# Nanobody mutations against an ArsR-type helix-turn-helix protein

The target is an HTH arsR-type domain-containing protein from Candidatus Woesearchaeota archaeon.

Target sequence: MVKKVSIWLTLEPLLYSGPKHLAEISRELKKAHTTVRKQLAMFEKMGLVEKKKKGRQTFYRLKRIPLIIDYLTIIEKERLIRKCKKELVLKEIAQHLHSFHNPILVFGSAVNSIKKARDVDLLVVGKFNRREVEILERKLNLKFHVINVKSLKEINESLKKEITKKHLIIQGSEELIKWMIS

Starting nanobody binder, numbered sequentially along the chain: QVQLVESGGGLVQAGGSLRLSCTASGRTYRPYAMAWFRQAPGKERDRVSAIGWYVDKTWYHDSVKGRFTISRDNAKNTVYLQMNSLKPEDTAVYYCAARRNYDLDDPDGYDYWGQGTQVTVSS

Structure prediction before any mutation:
Amino acid sequence: MVKKVSIWLTLEPLLYSGPKHLAEISRELKKAHTTVRKQLAMFEKMGLVEKKKKGRQTFYRLKRIPLIIDYLTIIEKERLIRKCKKELVLKEIAQHLHSFHNPILVFGSAVNSIKKARDVDLLVVGKFNRREVEILERKLNLKFHVINVKSLKEINESLKKEITKKHLIIQGSEELIKWMIS
Amino acid sequence: QVQLVESGGGLVQAGGSLRLSCTASGRTYRPYAMAWFRQAPGKERDRVSAIGWYVDKTWYHDSVKGRFTISRDNAKNTVYLQMNSLKPEDTAVYYCAARRNYDLDDPDGYDYWGQGTQVTVSS
């Protein structure tokens, strides 16, 4: 049951990046070229992916279609679920943070591994109960680094670029995705 | 452990200028905000200015607006306070402080403090 991999995660290398060659997509996904090509062909038929030939090489990218935010939301949620299956501490963090109802994402080194991260970097939009973070820190024996803003417009371009490149959306996907692609 | 080291204090005539620096060192440290506080003898410590590390936002006490400018160099883990048009009333020990979390507008919750640097403004 746990071994089933969502087809939507095939698009993960293309979420916020420009065109990529099949070989790079396959390498990032750790999947055979033939499998990836077949899955990308399905998304091309759906109108989500376009390909462009440069000489002998084929490059793929996500299309900016009217429903792009909805599709990106699916992919981001699949990413979170998959990572929670791999790392149970992340699952506990996500489940606890859902009760906040704020837009929240994880960024920094904790995206790859909570175990190896010294701190768990969080971006939180809007007011929230800071005591709940302190409780979670004690419960999990972790340290959080919380950047809290009233509006995503307050965040400088350097941090926005860093977050867009590497993140895990916990909650508030539509608002956060709109910000990242704007 | 995070260590904050101030420099740039000294004696200066009224109307003069000084530039304070504060460098953070130690383990990988990513503060939410850094600030300058000052304390004159017999008075409480007051926040002078603050700057967000990842947000483009600054704060200034009314008594220093237009005269002091806070800035940062993230590559050097350093925050600066450019103090112009100095007055004898600016005489104090200036402390660098950092807060790990939350927001810029809250004057409380600075987790790390430097040792301080003396600024003396003679008339």
């Amino acid at each position: 049951m746990v071994k089933k991999v969502s087809i939507w995660l095939t698009l993960e290398p293309l979420l916020y990046s420009g065109p990529k060659h099949l070989a790079e997509i396959s390498r990032e996904l750790k999947k055979a070229h033939t499998t990836v090509r077949k899955q990308l062909a399905m998304f091309e038929k759906m109108g989500l992916v376009e390909k462009k030939k440069k000489g002998r090489q084929t490059f793929y990218r996500l299309k900016r279609i009217p429903l792009i935010i909805d599709y990106l939301t699916i992919i981001e949620k699949e990413r979170l679920i998959r990572k929670c299956k791999k790392e149970l501490v992340l699952k506990e963090i996500a489940q606890h943070l859902h009760s906040f109802h704020n837009p929240i994402l994880v960024f920094g080194s904790a995206v790859n591994s909570i175990k190896k991260a010294r701190d768990v970097d969080l971006l939180v939009v809007g007011k929230f109960n800071r005591r709940e973070v302190e409780i979670l820190e004690r419960k999990l024996n972790l340290k959080f680094h919380v950047i809290n803003v009233k509006s995503l417009k307050e965040i400088n371009e350097s941090l926005k670029k860093e977050i867009t490149k590497k993140h895990l959306i916990i909650q508030g996907s539509e608002e956060l995705i709109k910000w990242m692609i704007s | 452990q995070v260590q904050l080291v101030e420099s740039g204090g000294g004696l200066v005539q009224a109307g003069g200028s000084l530039r304070l620096s504060c460098t953070a060192s130690g383990r990988t440290y990513r503060p939410y905000a850094m600030a300058w506080f000052r304390q004159a003898p017999g008075k409480e410590r007051d926040r002078v200015s603050a700057i967000g590390w990842y947000v483009d936002k600054t704060w200034y006490h009314d008594s220093v607006k237009g005269r002091f400018t806070i800035s940062r160099d993230n590559a050097k883990n350093t925050v600066y306070l450019q103090m112009n048009s100095l007055k004898p009333e600016d005489t104090a020990v200036y402390y660098c402080a950092a807060r790990r979390n939350y927001d810029l507008d809250d004057p409380d919750g600075y987790d790390y403090w430097g040792q301080g640097t003396q600024v003396t403004v003679s008339s």

All structures and binding outcomes here are computer predictions, not measurements.

1. Is the binder predicted to attach better after the mutations R to Y at position 30 and D to L at position 103? No, less well. Neither the starting design nor this variant has a reliable pose, so contacts cannot explain the difference.

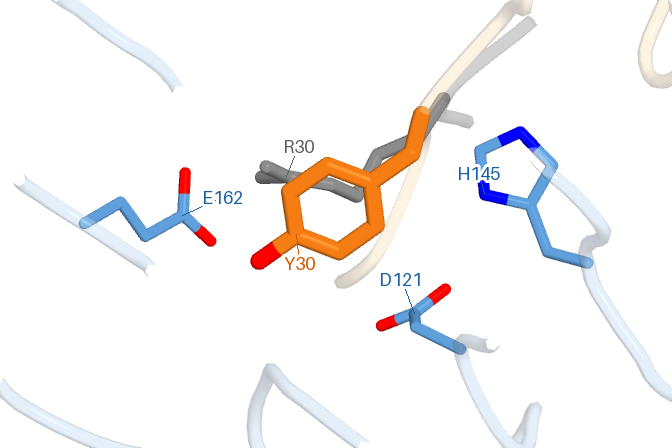
R to Y at binder position 30 with target D121, H145 and E162, showing the old side chain in gray, the new in orange and target residues in blue. Each close-up shows one of several predicted models, with close polar atoms joined by dashes; the discussion ignores those that don't recur across predictions.

2. Does predicted binding get worse or better with R to P at position 100 and D to E at position 103? Worse, most likely. These CDR3 mutations leave the binder's placement uncertain, and the starting design remains the current lead.

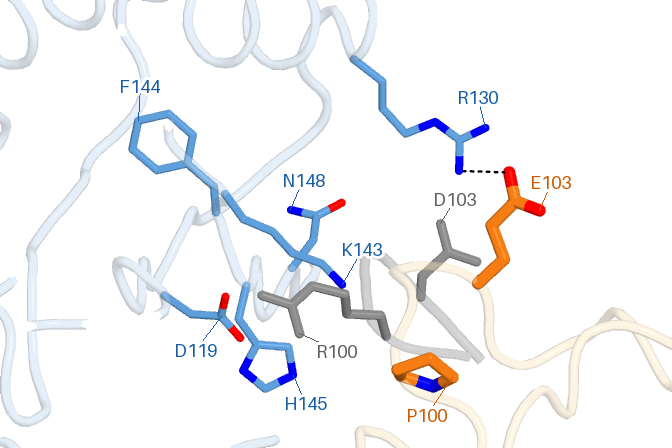
R to P at position 100 and D to E at 103, with target D119, R130 and H145.

3. Would one anticipate a drop in predicted binding from Y to G at position 54, D to T at position 56 and D to Y at position 103? No, better binding is predicted, and a defined pose emerges. In CDR2, G54 and T56 form backbone hydrogen bonds with target N156 and E154, respectively. In CDR3, Y103 rests against target F128, R130 and V146, a patch that plausibly suits a ring better than a small acid. This variant becomes the current lead.

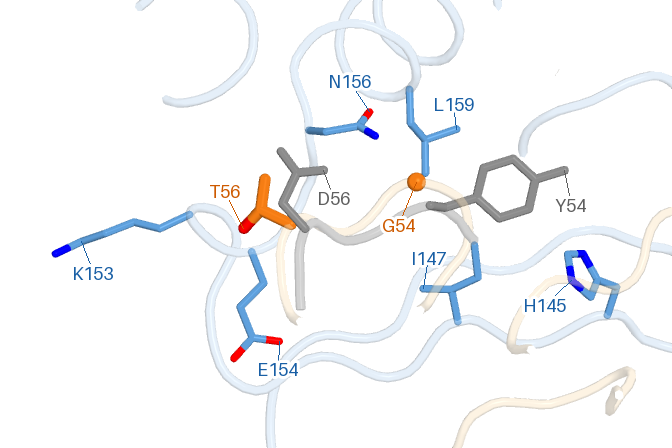
Y to G at position 54 and D to T at 56, with target E154, N156 and L159.

4. After G to R at position 54 and Y to Q at position 103, is the binder expected to attach better? No, far less well, and its pose becomes uncertain. Arginine may crowd the backbone's approach to target N156, while glutamine lacks the ring that lay against target F128.

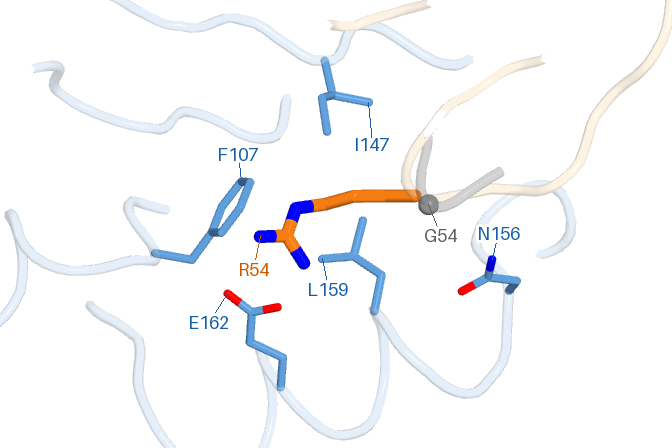
G to R at position 54, overlaid on the earlier pose, with target F107, N156 and L159.

5. Is modelled binding worse or better with Y to N at position 103 alone? Much worse, most likely, with no dependable pose. This isolates the tyrosine's importance: a short, polar amide presumably cannot cover target F128, R130 and V146.

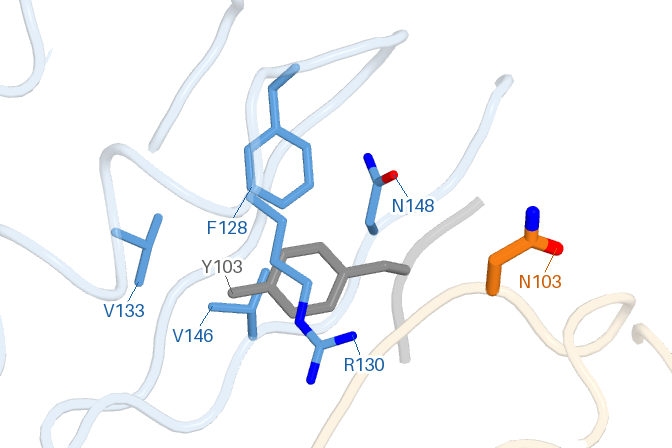
Y to N at position 103, with target F128, R130 and V146.

6. Is the variant with R to K at position 27, G to A at position 54 and R to N at position 100 expected to bind less well? Yes, weaker binding is predicted, and the pose is unresolved. In the current lead, R27 lies against the like-charged target R118, G54 bonds to target N156, and R100 forms a salt bridge with target E137 while touching target H145. Any of the mutations could be responsible.

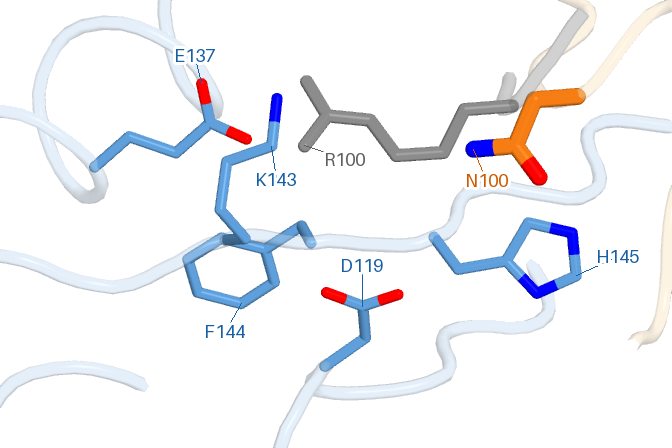
R to N at position 100, with target E137, F144 and H145.

7. Do N to L at position 101 and L to Q at position 104 improve predicted attachment? No, it is about as before. L101 still touches target V146 but cannot make asparagine's hydrogen bond to its backbone. Q104 trades contact with target N148, V149 and K150 for a hydrogen bond to target E154, and binder D105 gains a salt bridge with K150. Gains and losses may cancel, and neither mutation is kept.

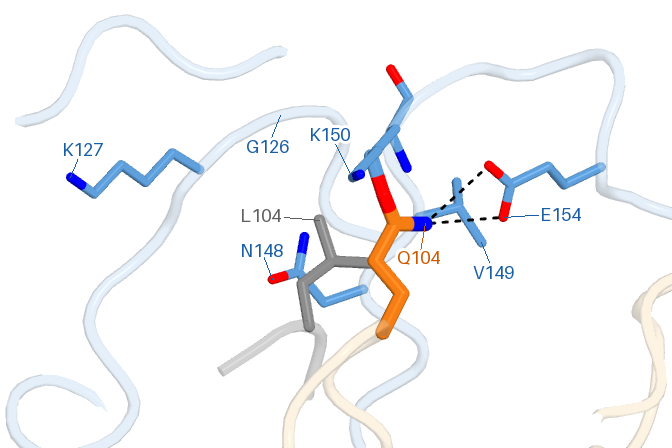
L to Q at position 104, with target N148, V149, K150 and E154.

8. Which way does computed binding move with V to K at position 55 and D to Q at position 106? Most likely it gets far worse, and no clear pose remains. V55 had leaned on target E154, and D106 had formed a salt bridge with target R130. Lysine's charge might seem to suit E154, but its length may fit poorly, or the lost bridge may be the cause.

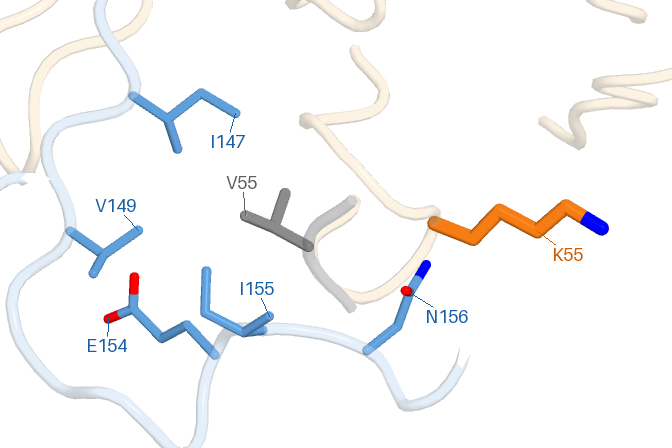
V to K at position 55, overlaid on the earlier pose, with target V149, E154 and N156.

9. Would one anticipate a fall in modelled binding with G to Y at position 54, V to T at position 55 and Y to D at position 103? Yes, much weaker binding is predicted, without a trustworthy pose. Positions 54 and 103 revert to their starting residues, returning bulk near target N156 and removing the ring beside target F128. The effect of threonine, replacing the valine against target E154, cannot be separated out.

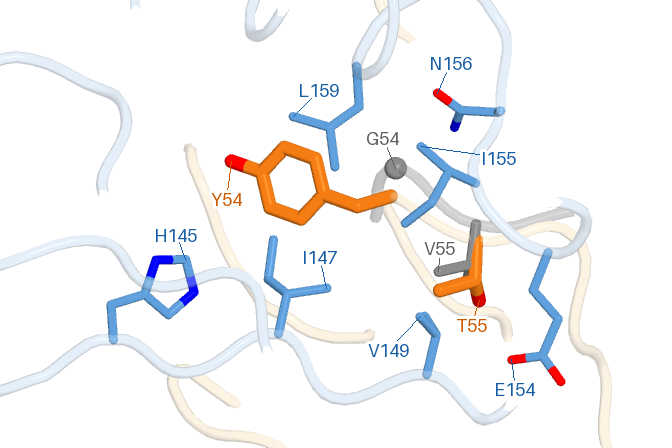
G to Y at position 54 and V to T at 55, with target I147, E154 and N156.

10. Is attachment predicted to improve after V to E at position 55, N to P at position 101 and Y to S at position 103? No, it falls sharply, and the binder's placement is unclear. Glutamate could repel target E154, proline cannot donate a hydrogen bond to target V146, and serine leaves little to cover target F128.

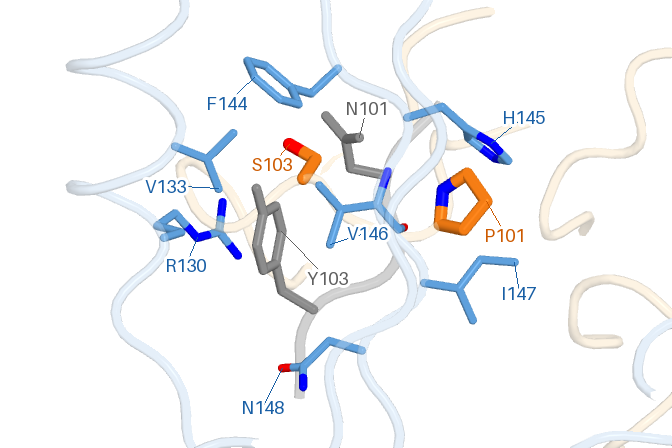
Y to S at position 103 and N to P at 101, overlaid on the earlier pose, with target R130 and V146.

11. Does modelled binding get worse or better with R to S at position 100 and L to F at position 104? Better, most likely. F104 keeps leucine's contacts with target N148, V149 and K150 and also reaches target G126 and K127, suggesting that the ring fills this site more fully. S100 loses the salt bridge to target E137 but retains a backbone hydrogen bond to target H145. In CDR1, Y32 gains a hydrogen bond to target D121. Both mutations carry forward.

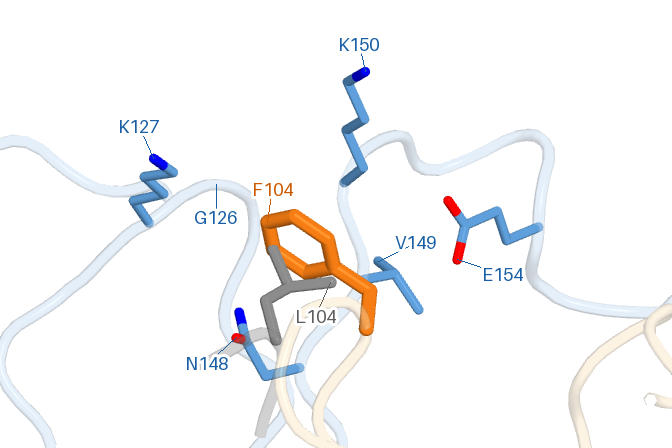
L to F at position 104, with target G126, K127, N148 and K150.

12. Is S to R at position 100 expected to weaken binding? No, better binding is expected, making this the current lead. The restored arginine reaches farther than serine, forming a salt bridge with target D119 and a hydrogen bond to the backbone of target F144. The previous gain therefore appears to belong to F104.

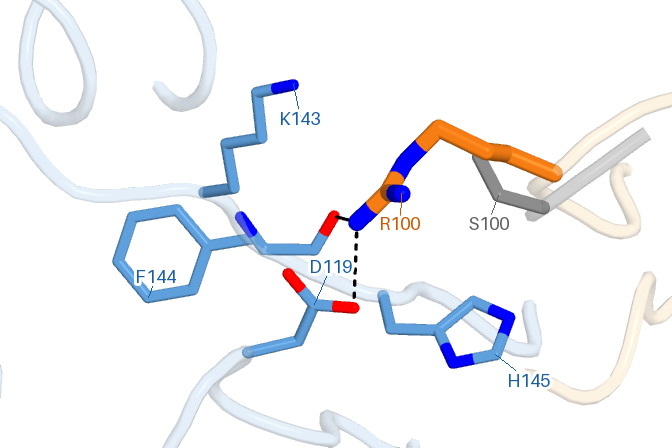
S to R at position 100, with target D119, F144 and H145.

13. Is the binder predicted to attach better after N to S at position 101 and F to Q at position 104? Yes, better, and both mutations are kept. S101 preserves the contact and hydrogen bond with target V146. Q104 gives up the ring's packing but holds the backbone hydrogen bond to target N148. Elsewhere, binder V55 meets target V149, R100 settles against target H145, and D105 pairs with target K150. These adjustments may outweigh the lost packing, though neither mutation can be credited alone.

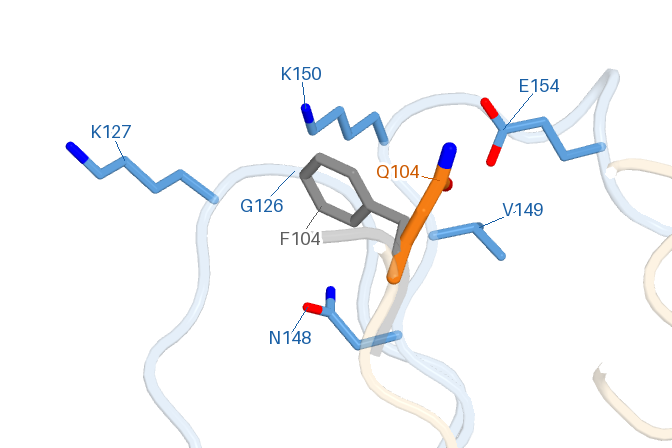
F to Q at position 104, with target K127, N148 and K150.

14. Is computed binding worse or better with V to S at position 55, R to L at position 100 and Y to S at position 103? Far worse, most likely, with no settled pose. The mutations replace side chains lying against target V149 and E154, target H145, and the target F128 patch, respectively. Given variant 5, losing the tyrosine may be explanation enough.

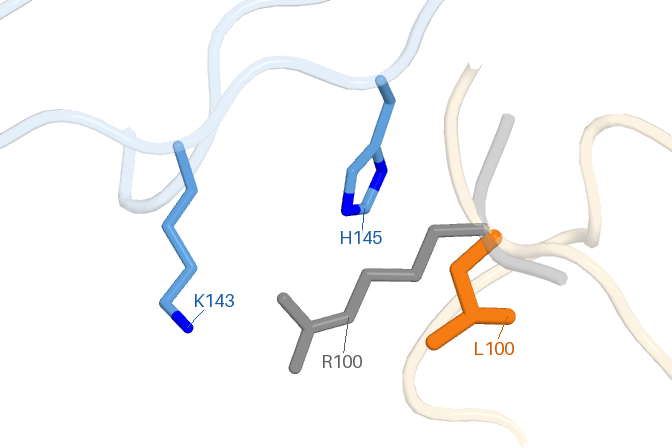
R to L at position 100, overlaid on the earlier pose, with target K143 and H145.

15. Would one anticipate a decline in computed binding from P to I at position 31, Q to F at position 104 and D to W at position 106? No, better binding is predicted, and this becomes the current lead. F104 again spreads over target G126, K127 and N148 to K150. Losing D106 removes a salt bridge with target R130, but binder D105 takes over that role and P107 moves against R130. Neither I31 nor W106 touches the target consistently, so any contribution from them may be indirect.

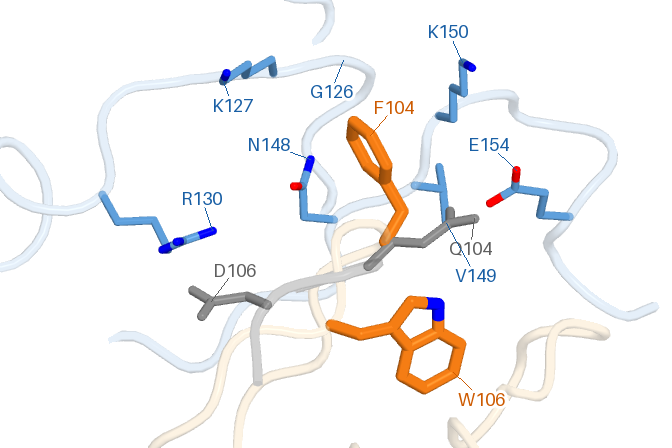
Q to F at position 104 and D to W at 106, with target K127, R130 and N148.

16. Does predicted attachment improve after R to Y at position 30, Y to L at position 32 and P to N at position 107? No, it is far weaker. Y30 contacts target D119 and H145 but forfeits arginine's salt bridges with target D121 and E162. L32 still touches target H145 and I147, yet loses target F107, V146 and the hydrogen bond to D121. N107 lacks proline's contact with target R130. These losses probably add up.

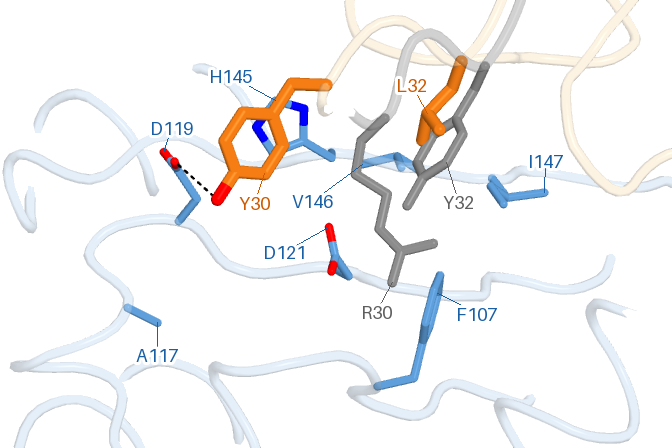
R to Y at position 30 and Y to L at 32, with target F107, D119, D121 and H145.

The best design overall is variant 15, which has a confidently modelled interface and is predicted to bind far better than the start: QVQLVESGGGLVQAGGSLRLSCTASGRTYRIYAMAWFRQAPGKERDRVSAIGWGVTKTWYHDSVKGRFTISRDNAKNTVYLQMNSLKPEDTAVYYCAARRSYYFDWPDGYDYWGQGTQVTVSS

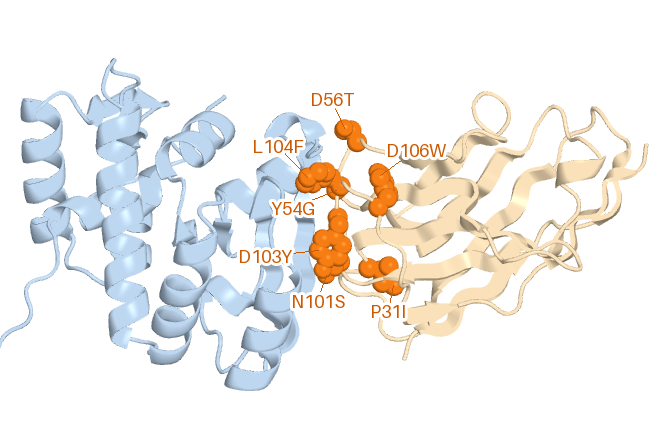
The final complex, with the target pale blue, the binder pale orange and side chains that differ from the start as orange spheres.

The predictions favor a binder whose CDR3 runs along the target strand from H145 to N148, with backbone hydrogen bonds from Y102 and F104. The clearest side-chain preference is tyrosine at binder position 103, against target F128, R130 and V146. Phenylalanine at 104 beats leucine, although glutamine works alongside S101. Arginine at 100 beats serine, a small hydrogen-bond donor suits 101, and D105 and P107 engage target R130.

Evidence for the other loops comes only from combined mutations. It favors G54, V55 and T56 in CDR2, beside target E154 and N156. In CDR1, it favors R30 for the acidic target residues D121 and E162, and Y32 for target F107 and H145 to I147. The predictions argue most firmly against replacing Y103 with a smaller polar residue, and more tentatively against enlarging G54, charging position 55 or giving up those CDR1 contacts.